# Fitting a minibinder to a zinc- or iron-chelating domain-containing protein

A surface that mixes hydrophobic, polar and charged side chains poses a chemical problem: a binder has to cover the nonpolar groups without stranding their polar neighbours away from water. This site on a zinc- or iron-chelating domain-containing protein presented such a mixture, with phenylalanines and valines among serines, histidines, arginines and glutamates.

Target sequence: MPRRCNSTRPAPSPRRGATLIAPMHPCLTCGACCAYFRVSFHWSEADPEQGGQVPIELTEPLRVHERVMRGTSATKPRCIALDADIGRYSRCTIHDRRPSVCAAVPASLEFGERSAQCDKSRLAHGLPLLLESDWVGVAEAERNPLP

Starting minibinder: QAGYSKKAKEAFKKLKELFSKYFDEVEVDAENGLELTLKNKKGWTAYVNVFLMFGDEFLISIEFETPKGEEIAYSLDENFDLDEVEKIIKKILQ

The two are predicted to dock like this:
């Protein structure tokens, strides 16, 4: 007595509500400035006894009162702390301990004004300039307002 | 010049004006900081940097490099005196 045996289960339905990707801060897909400018600062920023937070092993002396992030004082600069595929993924491995000059620079239009540093570095890496549309939906808490 | 206070920017401008009286070539870098590189015809180089500190504070570094490459450096805070700086420039370059 042959049974019509179709033992395949119905495939599960795809899960509803596929996650929409929230807009990311544009710098997380950039990295250009960290691979364009010389990043120099006062030596005390790398000295724990002076309250400095920059890891000194990632720096080198530049002048009497200056240290520079390794890799940024070269013909083709790239900061040693940059973990990036420029234009696709970017992370500073010491983000919370950055030199003050790095922490002070906003991206273009992040706070309504263009940054010459941001624009220059993006162009040097073949990236389009940031537009106001790049900031749509970026959470206000993800931006660092200038004082 | 992101992150620099109005007082720091004014100090940089005053230092640039002062040093320009004694040096022939002036290169300004205001993209990554507030930096001057200055050279005169006798082969002296000066580096003037206004460094960010947390809050509204800043430090000033003045370094002279002799024609032989020897370095003489001064560190100043935001209460610096331009007349004292000028006396230093004159003594160094004499």
């Amino acid at each position: 007595m042959p049974r019509r045996c179709n033992s395949t289960r119905p495939a599960p339905s795809p899960r509803r509500g596929a996650t929409l990707i929230a807009p990311m801060h544009p710098c997380l897909t950039c990295g250009a400035c960290c691979a364009y400018f010389r990043v120099s600062f006062h030596w005390s920023e790398a000295d724990p006894e002076q309250g400095g937070q920059v890891p000194i092993e990632l720096t080198e002396p530049l002048r009497v009162h200056e240290r520079v992030m390794r890799g940024t004082s070269a013909t083709k600069p790239r900061c040693i702390a940059l973990d990036a595929d420029i234009g696709r993924y970017s992370r500073c491995t010491i983000h919370d301990r950055r030199p003050s000059v790095c922490a002070a620079v906003p991206a273009s239009l992040e706070f309504g004004e263009r940054s010459a540093q941001c624009d220059k570095s993006r162009l040097a890496h073949g990236l389009p300039l940031l537009l106001e549309s790049d900031w749509v939906g970026v959470a206000e808490a993800e931006r660092n307002p200038l004082p | 010049q992101a992150g620099y206070s109005k007082k720091a920017k004014e100090a940089f401008k005053k230092l640039k004006e002062l040093f320009s009286k004694y040096f022939d070539e002036v290169e300004v870098d205001a993209e990554n900081g507030l930096e001057l590189t200055l050279k005169n015809k006798k082969g002296w180089t000066a580096y003037v940097n206004v460094f960010l500190m947390f809050g509204d504070e800043f430090l000033i570094s003045i370094e002279f490099e002799t024609p032989k490459g020897e370095e003489i450096a001064y560190s100043l805070d935001e209460n610096f005196d331009l007349d004292e700086v000028e006396k230093i420039i004159k003594k160094i370059l004499q």

The 94-residue binder met the target through four strands and nearby loops. Each variant added one mutation to the current lead, the best design up to that point. All structures and binding outcomes were computational estimates, and none was measured.

## 1. Ser61His

Ser61His was predicted to bind far more weakly than the starting design. On the binder's third strand, Ser61 had rested against target His65 and hydrogen-bonded to it. Histidine may have been too bulky to take over that role, but the variant could not be placed reliably on the target, so its contacts were uncertain. The starting design remained the current lead.

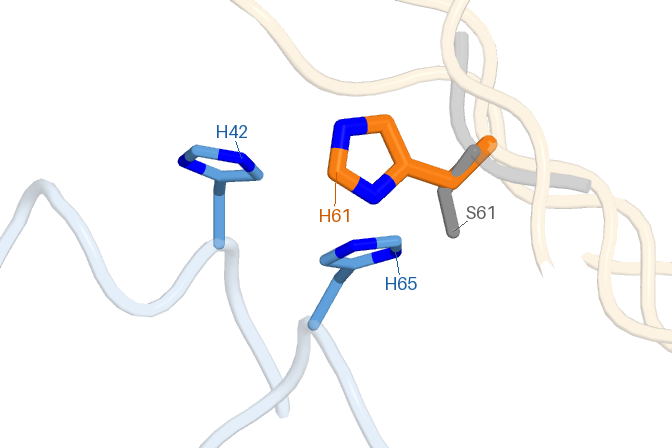
Ser61His beside target His42 and His65, with the old side chain in gray, the new one in orange and target residues in blue. Each close-up shows one of several predicted models, with close polar atoms joined by dashes; the text counts only contacts that most of the models share.

## 2. Leu52Ile

Leu52Ile left the predicted affinity essentially unchanged. Leucine on the second strand had lain against target Ser100 and Val101. Isoleucine kept the Val101 contact and met Ser100 through a backbone hydrogen bond, suggesting that a similarly sized aliphatic group could do much the same job. Leucine was retained.

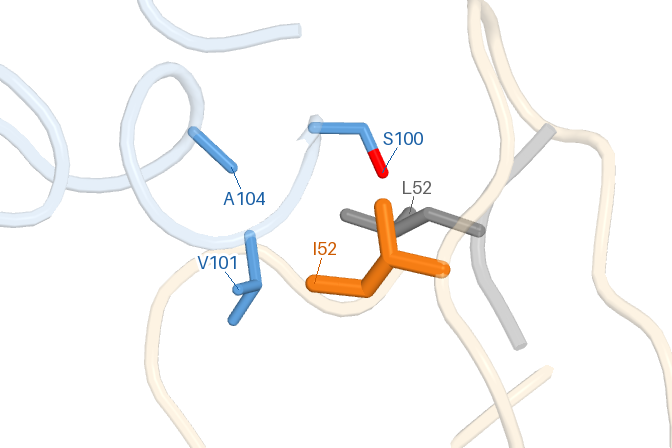
Leu52Ile with target Ser100, Val101 and Ala104.

## 3. Gly3Ala

With Gly3Ala, the modelled interaction got weaker. Glycine, in the binder's N-terminal loop, had only grazed target Ala104, whereas alanine settled against it. That added contact did not explain the loss; perhaps the loop benefited from glycine's unusual backbone freedom. The mutation was dropped.

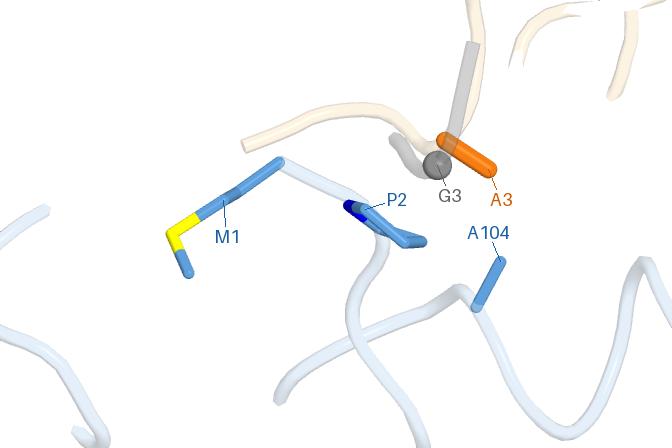
Gly3Ala near target Met1, Pro2 and Ala104.

## 4. Ser75Pro

Ser75Pro was expected to enhance affinity greatly, and the variant became the current lead. Serine on the fourth strand had hardly reached target His65, but the proline ring packed against it. Elsewhere, binder Phe51 also gained contact with His65, while binder Phe54 met target Ser100 and binder Leu52 formed a backbone hydrogen bond to that serine.

Proline offers a nonpolar surface and restricts the backbone. The spread of new contacts suggested that it helped both directly and by adjusting how the sheet sat on the target.

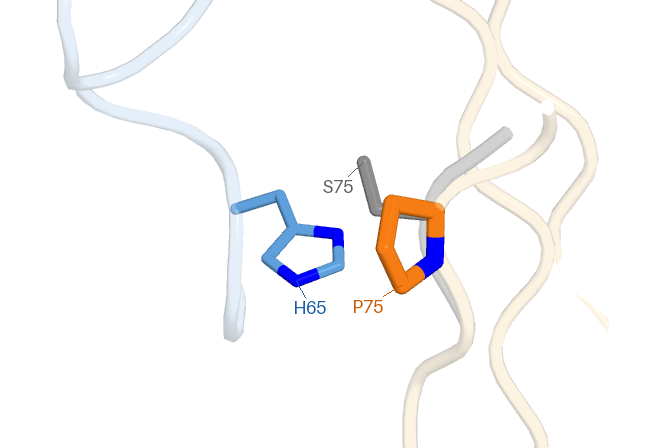
Ser75Pro alongside target His65.

## 5. Ser61Thr

Predicted affinity fell sharply with Ser61Thr, and serine stayed. Threonine still touched target His65 but lost the hydrogen bond that serine had made. Both residues carry a hydroxyl, so threonine's extra methyl may have turned that group away from its partner. Together with the histidine variant, this pointed to a need for a small, precisely oriented polar side chain.

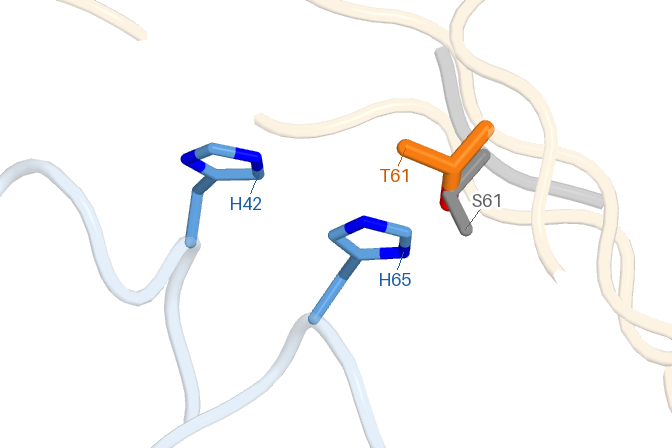
Ser61Thr with target His42 and His65.

## 6. Leu52Lys

The Leu52Lys variant was predicted to bind more weakly than the current lead and was set aside. Lysine preserved the backbone hydrogen bond to target Ser100, but traded leucine's packing against Ser100 and Val101 for contact with target Ala104. A flexible, charged chain was probably a poorer partner for the valine than a compact hydrocarbon.

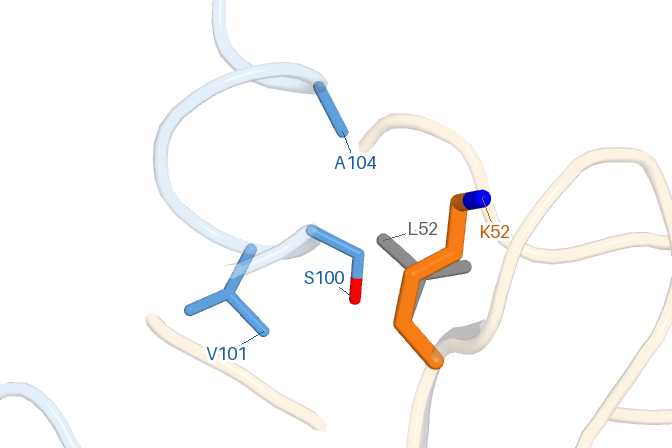
Leu52Lys among target Ser100, Val101 and Ala104.

## 7. Gly33Asn

Gly33Asn strengthened the modelled interaction and was carried forward with Pro75. This loop glycine had made no persistent contact with the target, whereas asparagine hydrogen-bonded to target Ser40. An amide can both donate and accept hydrogen bonds, and the gain plausibly came from reaching a polar partner that glycine could not.

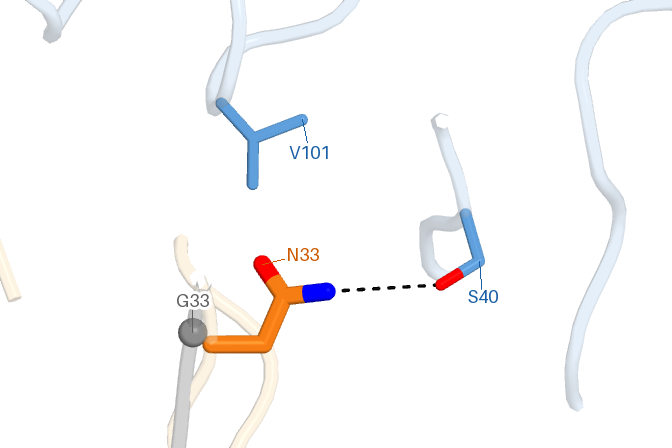
Gly33Asn near target Ser40 and Val101.

## 8. Asn32Leu

Asn32Leu was predicted to bind more tightly, and it joined Asn33 and Pro75 in the current lead. The loop asparagine had touched target Phe37 and hydrogen-bonded to target Gln117. Leucine gave up that bond but nestled among target Phe37, Val39, Val101 and Gln117, while binder Ala2 gained contact with target Ala104.

Covering this largely hydrophobic patch apparently outweighed the lost bond. Adjacent loop positions could thus favor opposite chemistry, depending on what each faced.

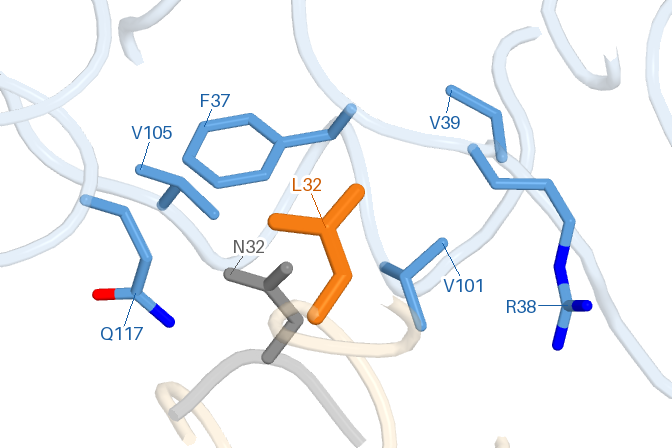
Asn32Leu with target Phe37, Arg38, Val39, Val101, Val105 and Gln117.

## 9. Gly3Thr

Gly3Thr was expected to reduce affinity and was not kept. Like glycine, threonine only brushed target Ala104. Meanwhile, binder Ala2 lost its contacts with target Ala104 and Val105, and binder Phe51 parted from target His65. The branched residue may have shifted the N-terminal loop while offering little in return.

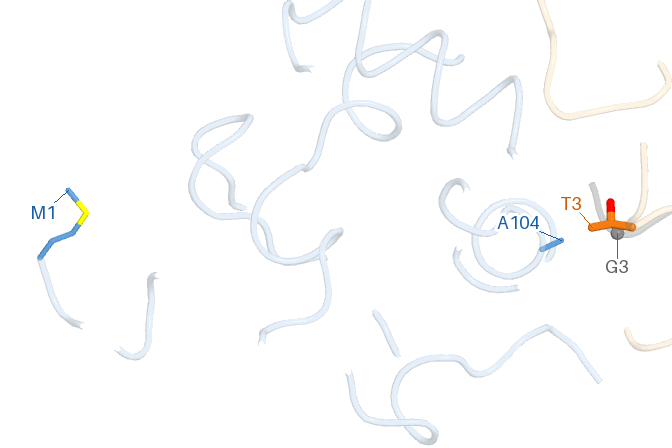
Gly3Thr beside target Met1 and Ala104.

## 10. Phe51Arg

The modelled interaction became much weaker with Phe51Arg. From the second strand, phenylalanine had contacted target Phe41, His42, His65 and Glu66. Arginine lost both histidine contacts and brought its positive charge near target Arg63, although it hydrogen-bonded to target Ser40 and formed a salt bridge with Glu66. Binder Asn49 and Glu63 also gained polar contacts, while binder Leu52 lost its backbone hydrogen bond.

The new polar interactions, which must compete with water, apparently could not make up for lost aromatic packing and possible charge repulsion. Phenylalanine was retained.

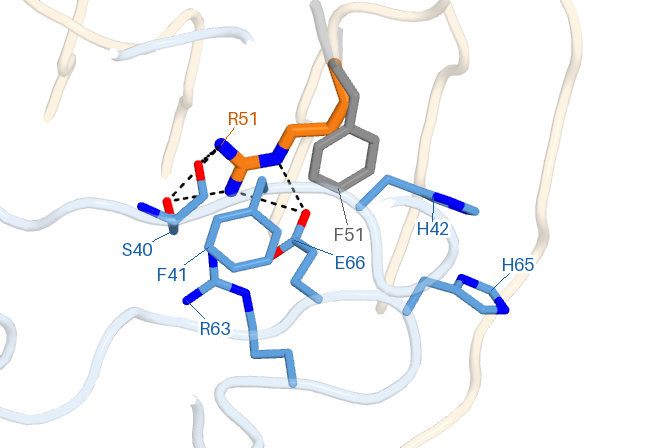
Phe51Arg amid target Ser40, Phe41, His42, Arg63, His65 and Glu66.

## 11. Gly3Arg

Gly3Arg lowered the predicted affinity, so the current lead stood. In place of glycine's glancing contact, arginine made a backbone-to-backbone hydrogen bond with target Ala104, but also approached the like charge of target Arg4. Despite some new contacts elsewhere, binder Ala2, Leu52 and Phe54 lost packing against target Val105, Val101 and Ser100, respectively. Repulsion may have contributed, though the losses with alanine and threonine suggested a broader preference for glycine.

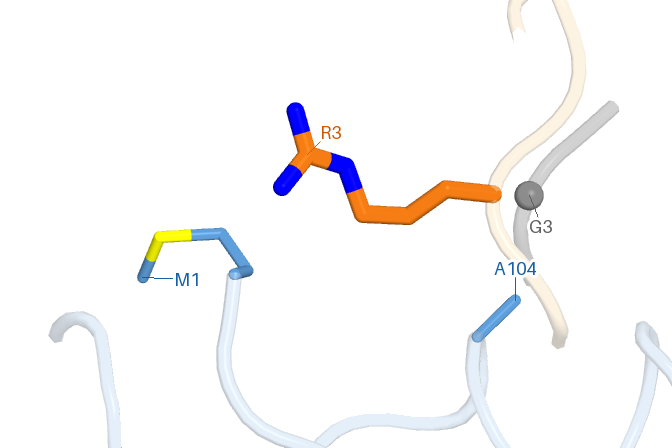
Gly3Arg with target Met1 and Ala104.

## 12. Ala73Met

Ala73Met was expected to reduce affinity substantially and was discarded. Alanine on the fourth strand had touched target Val64, and methionine reached target His65 as well. However, binder Ser61 lost its hydrogen bond to His65, and target Ser100 lost both its bond to binder Leu52 and its contact with binder Phe54. The longer side chain probably disturbed an already close fit.

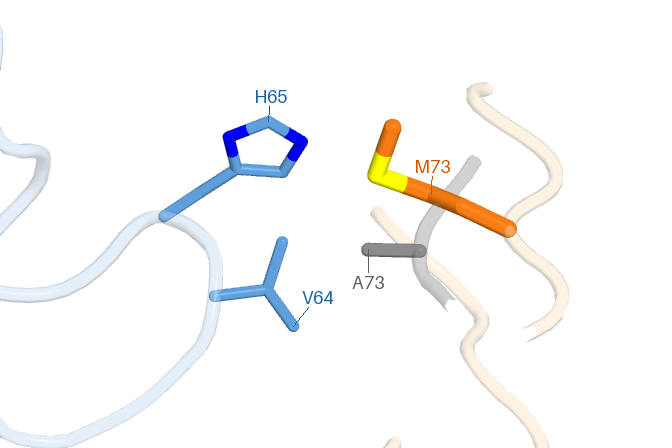
Ala73Met next to target Val64 and His65.

## 13. Phe54Leu

Phe54Leu made no appreciable difference to predicted binding, and the current lead was kept. Phenylalanine on the second strand had leaned on target Ser100 and Ala103, whereas leucine only skimmed Ser100. Binder Leu52 also lost its backbone hydrogen bond to that serine. These contacts therefore seemed to contribute little on balance.

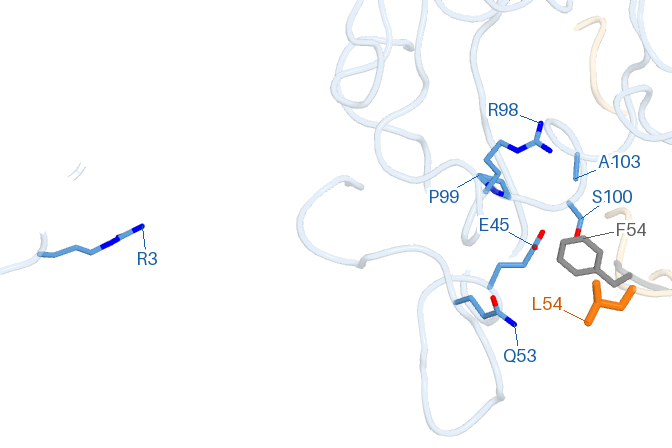
Phe54Leu with target residues including Arg98, Pro99, Ser100 and Ala103.

## 14. Phe54Thr

The modelled interaction was about as strong with Phe54Thr, which was not adopted. Threonine gave up the ring's packing and scarcely met target Ser100. Farther away, binder Ala30 gained contacts with target Tyr36 and Phe37, while binder Glu31 lost those with target Phe37 and Lys120, including its salt bridge. These changes may have offset each other, and position 54 again appeared tolerant.

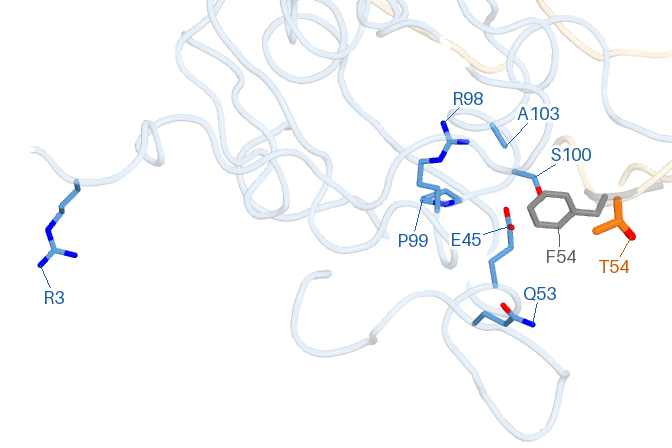
Phe54Thr in a view that includes target Arg98, Pro99, Ser100 and Ala103.

## 15. Leu52Phe

Weaker binding was predicted for Leu52Phe, so leucine remained. Phenylalanine kept leucine's interactions with target Ser100 and Val101 and added target Ala104, while binder Glu35 and Asn49 gained hydrogen bonds. Yet binder Ala2 lost contact with target Ala104 and Val105. The larger ring may have displaced the binder's own N-terminal loop.

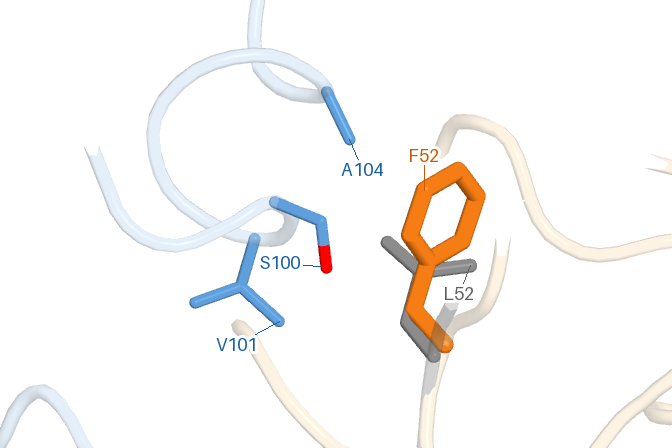
Leu52Phe beside target Ser100, Val101 and Ala104.

## 16. Glu31Met

Glu31Met weakened the modelled interaction and was left out. The loop glutamate had contacted target Phe37 and formed a salt bridge with target Lys120. Methionine kept Phe37, exchanged Lys120 for target Ala116 and Gln117, and made a backbone hydrogen bond to Gln117. Losing the charge pair may have mattered, but Phe54Thr had lost it without a net penalty, so the contacts did not fully explain this result.

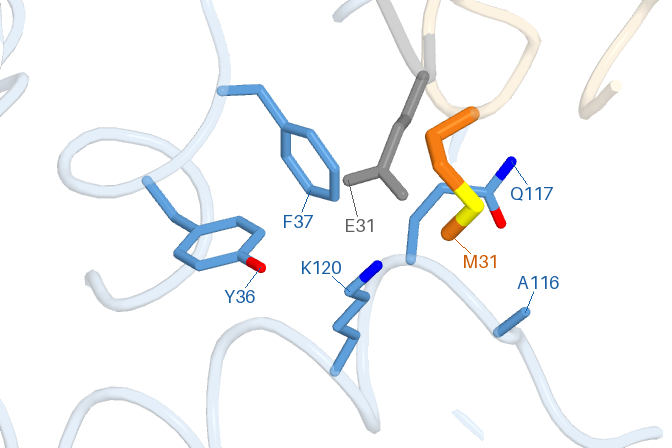
Glu31Met with target Tyr36, Phe37, Ala116, Gln117 and Lys120.

## The resulting design and what the target favored

The best design was variant 8, combining Asn32Leu, Gly33Asn and Ser75Pro. It was predicted to bind far more tightly than the starting design, and its interface was modelled with confidence.

Final sequence: QAGYSKKAKEAFKKLKELFSKYFDEVEVDAELNLELTLKNKKGWTAYVNVFLMFGDEFLISIEFETPKGEEIAYPLDENFDLDEVEKIIKKILQ

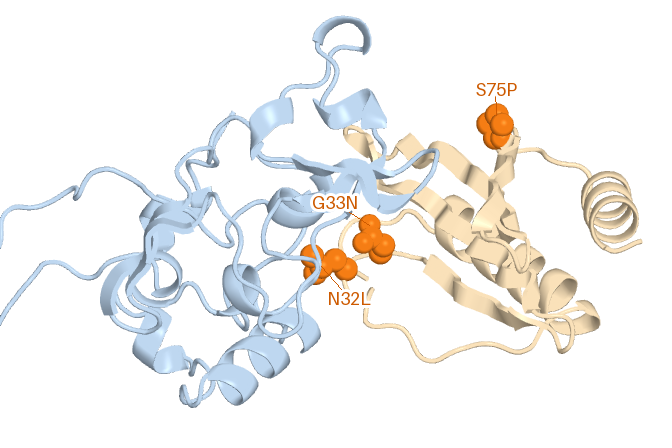
The whole final complex, with the target in pale blue, the binder in pale orange and side chains that differ from the start as orange spheres.

Along the binder's strands, the predictions favored a close fit around target His65: an aromatic ring at position 51, a small hydrogen-bonding serine at 61 and proline at 75, with a small alanine at 73 against target Val64. Position 52 suited a medium-sized aliphatic side chain facing target Val101, while 54 tolerated both substitutions tried.

In the binder's loops, they favored hydrophobic leucine at 32 against target Phe37, Val39 and Val101, an amide at 33 for target Ser40, glutamate over methionine at 31, and glycine at 3. They argued against extra bulk at 61 or 73, positive charge at 51 or 52, and an aromatic ring at 52, even where the replacement brought new contacts of its own.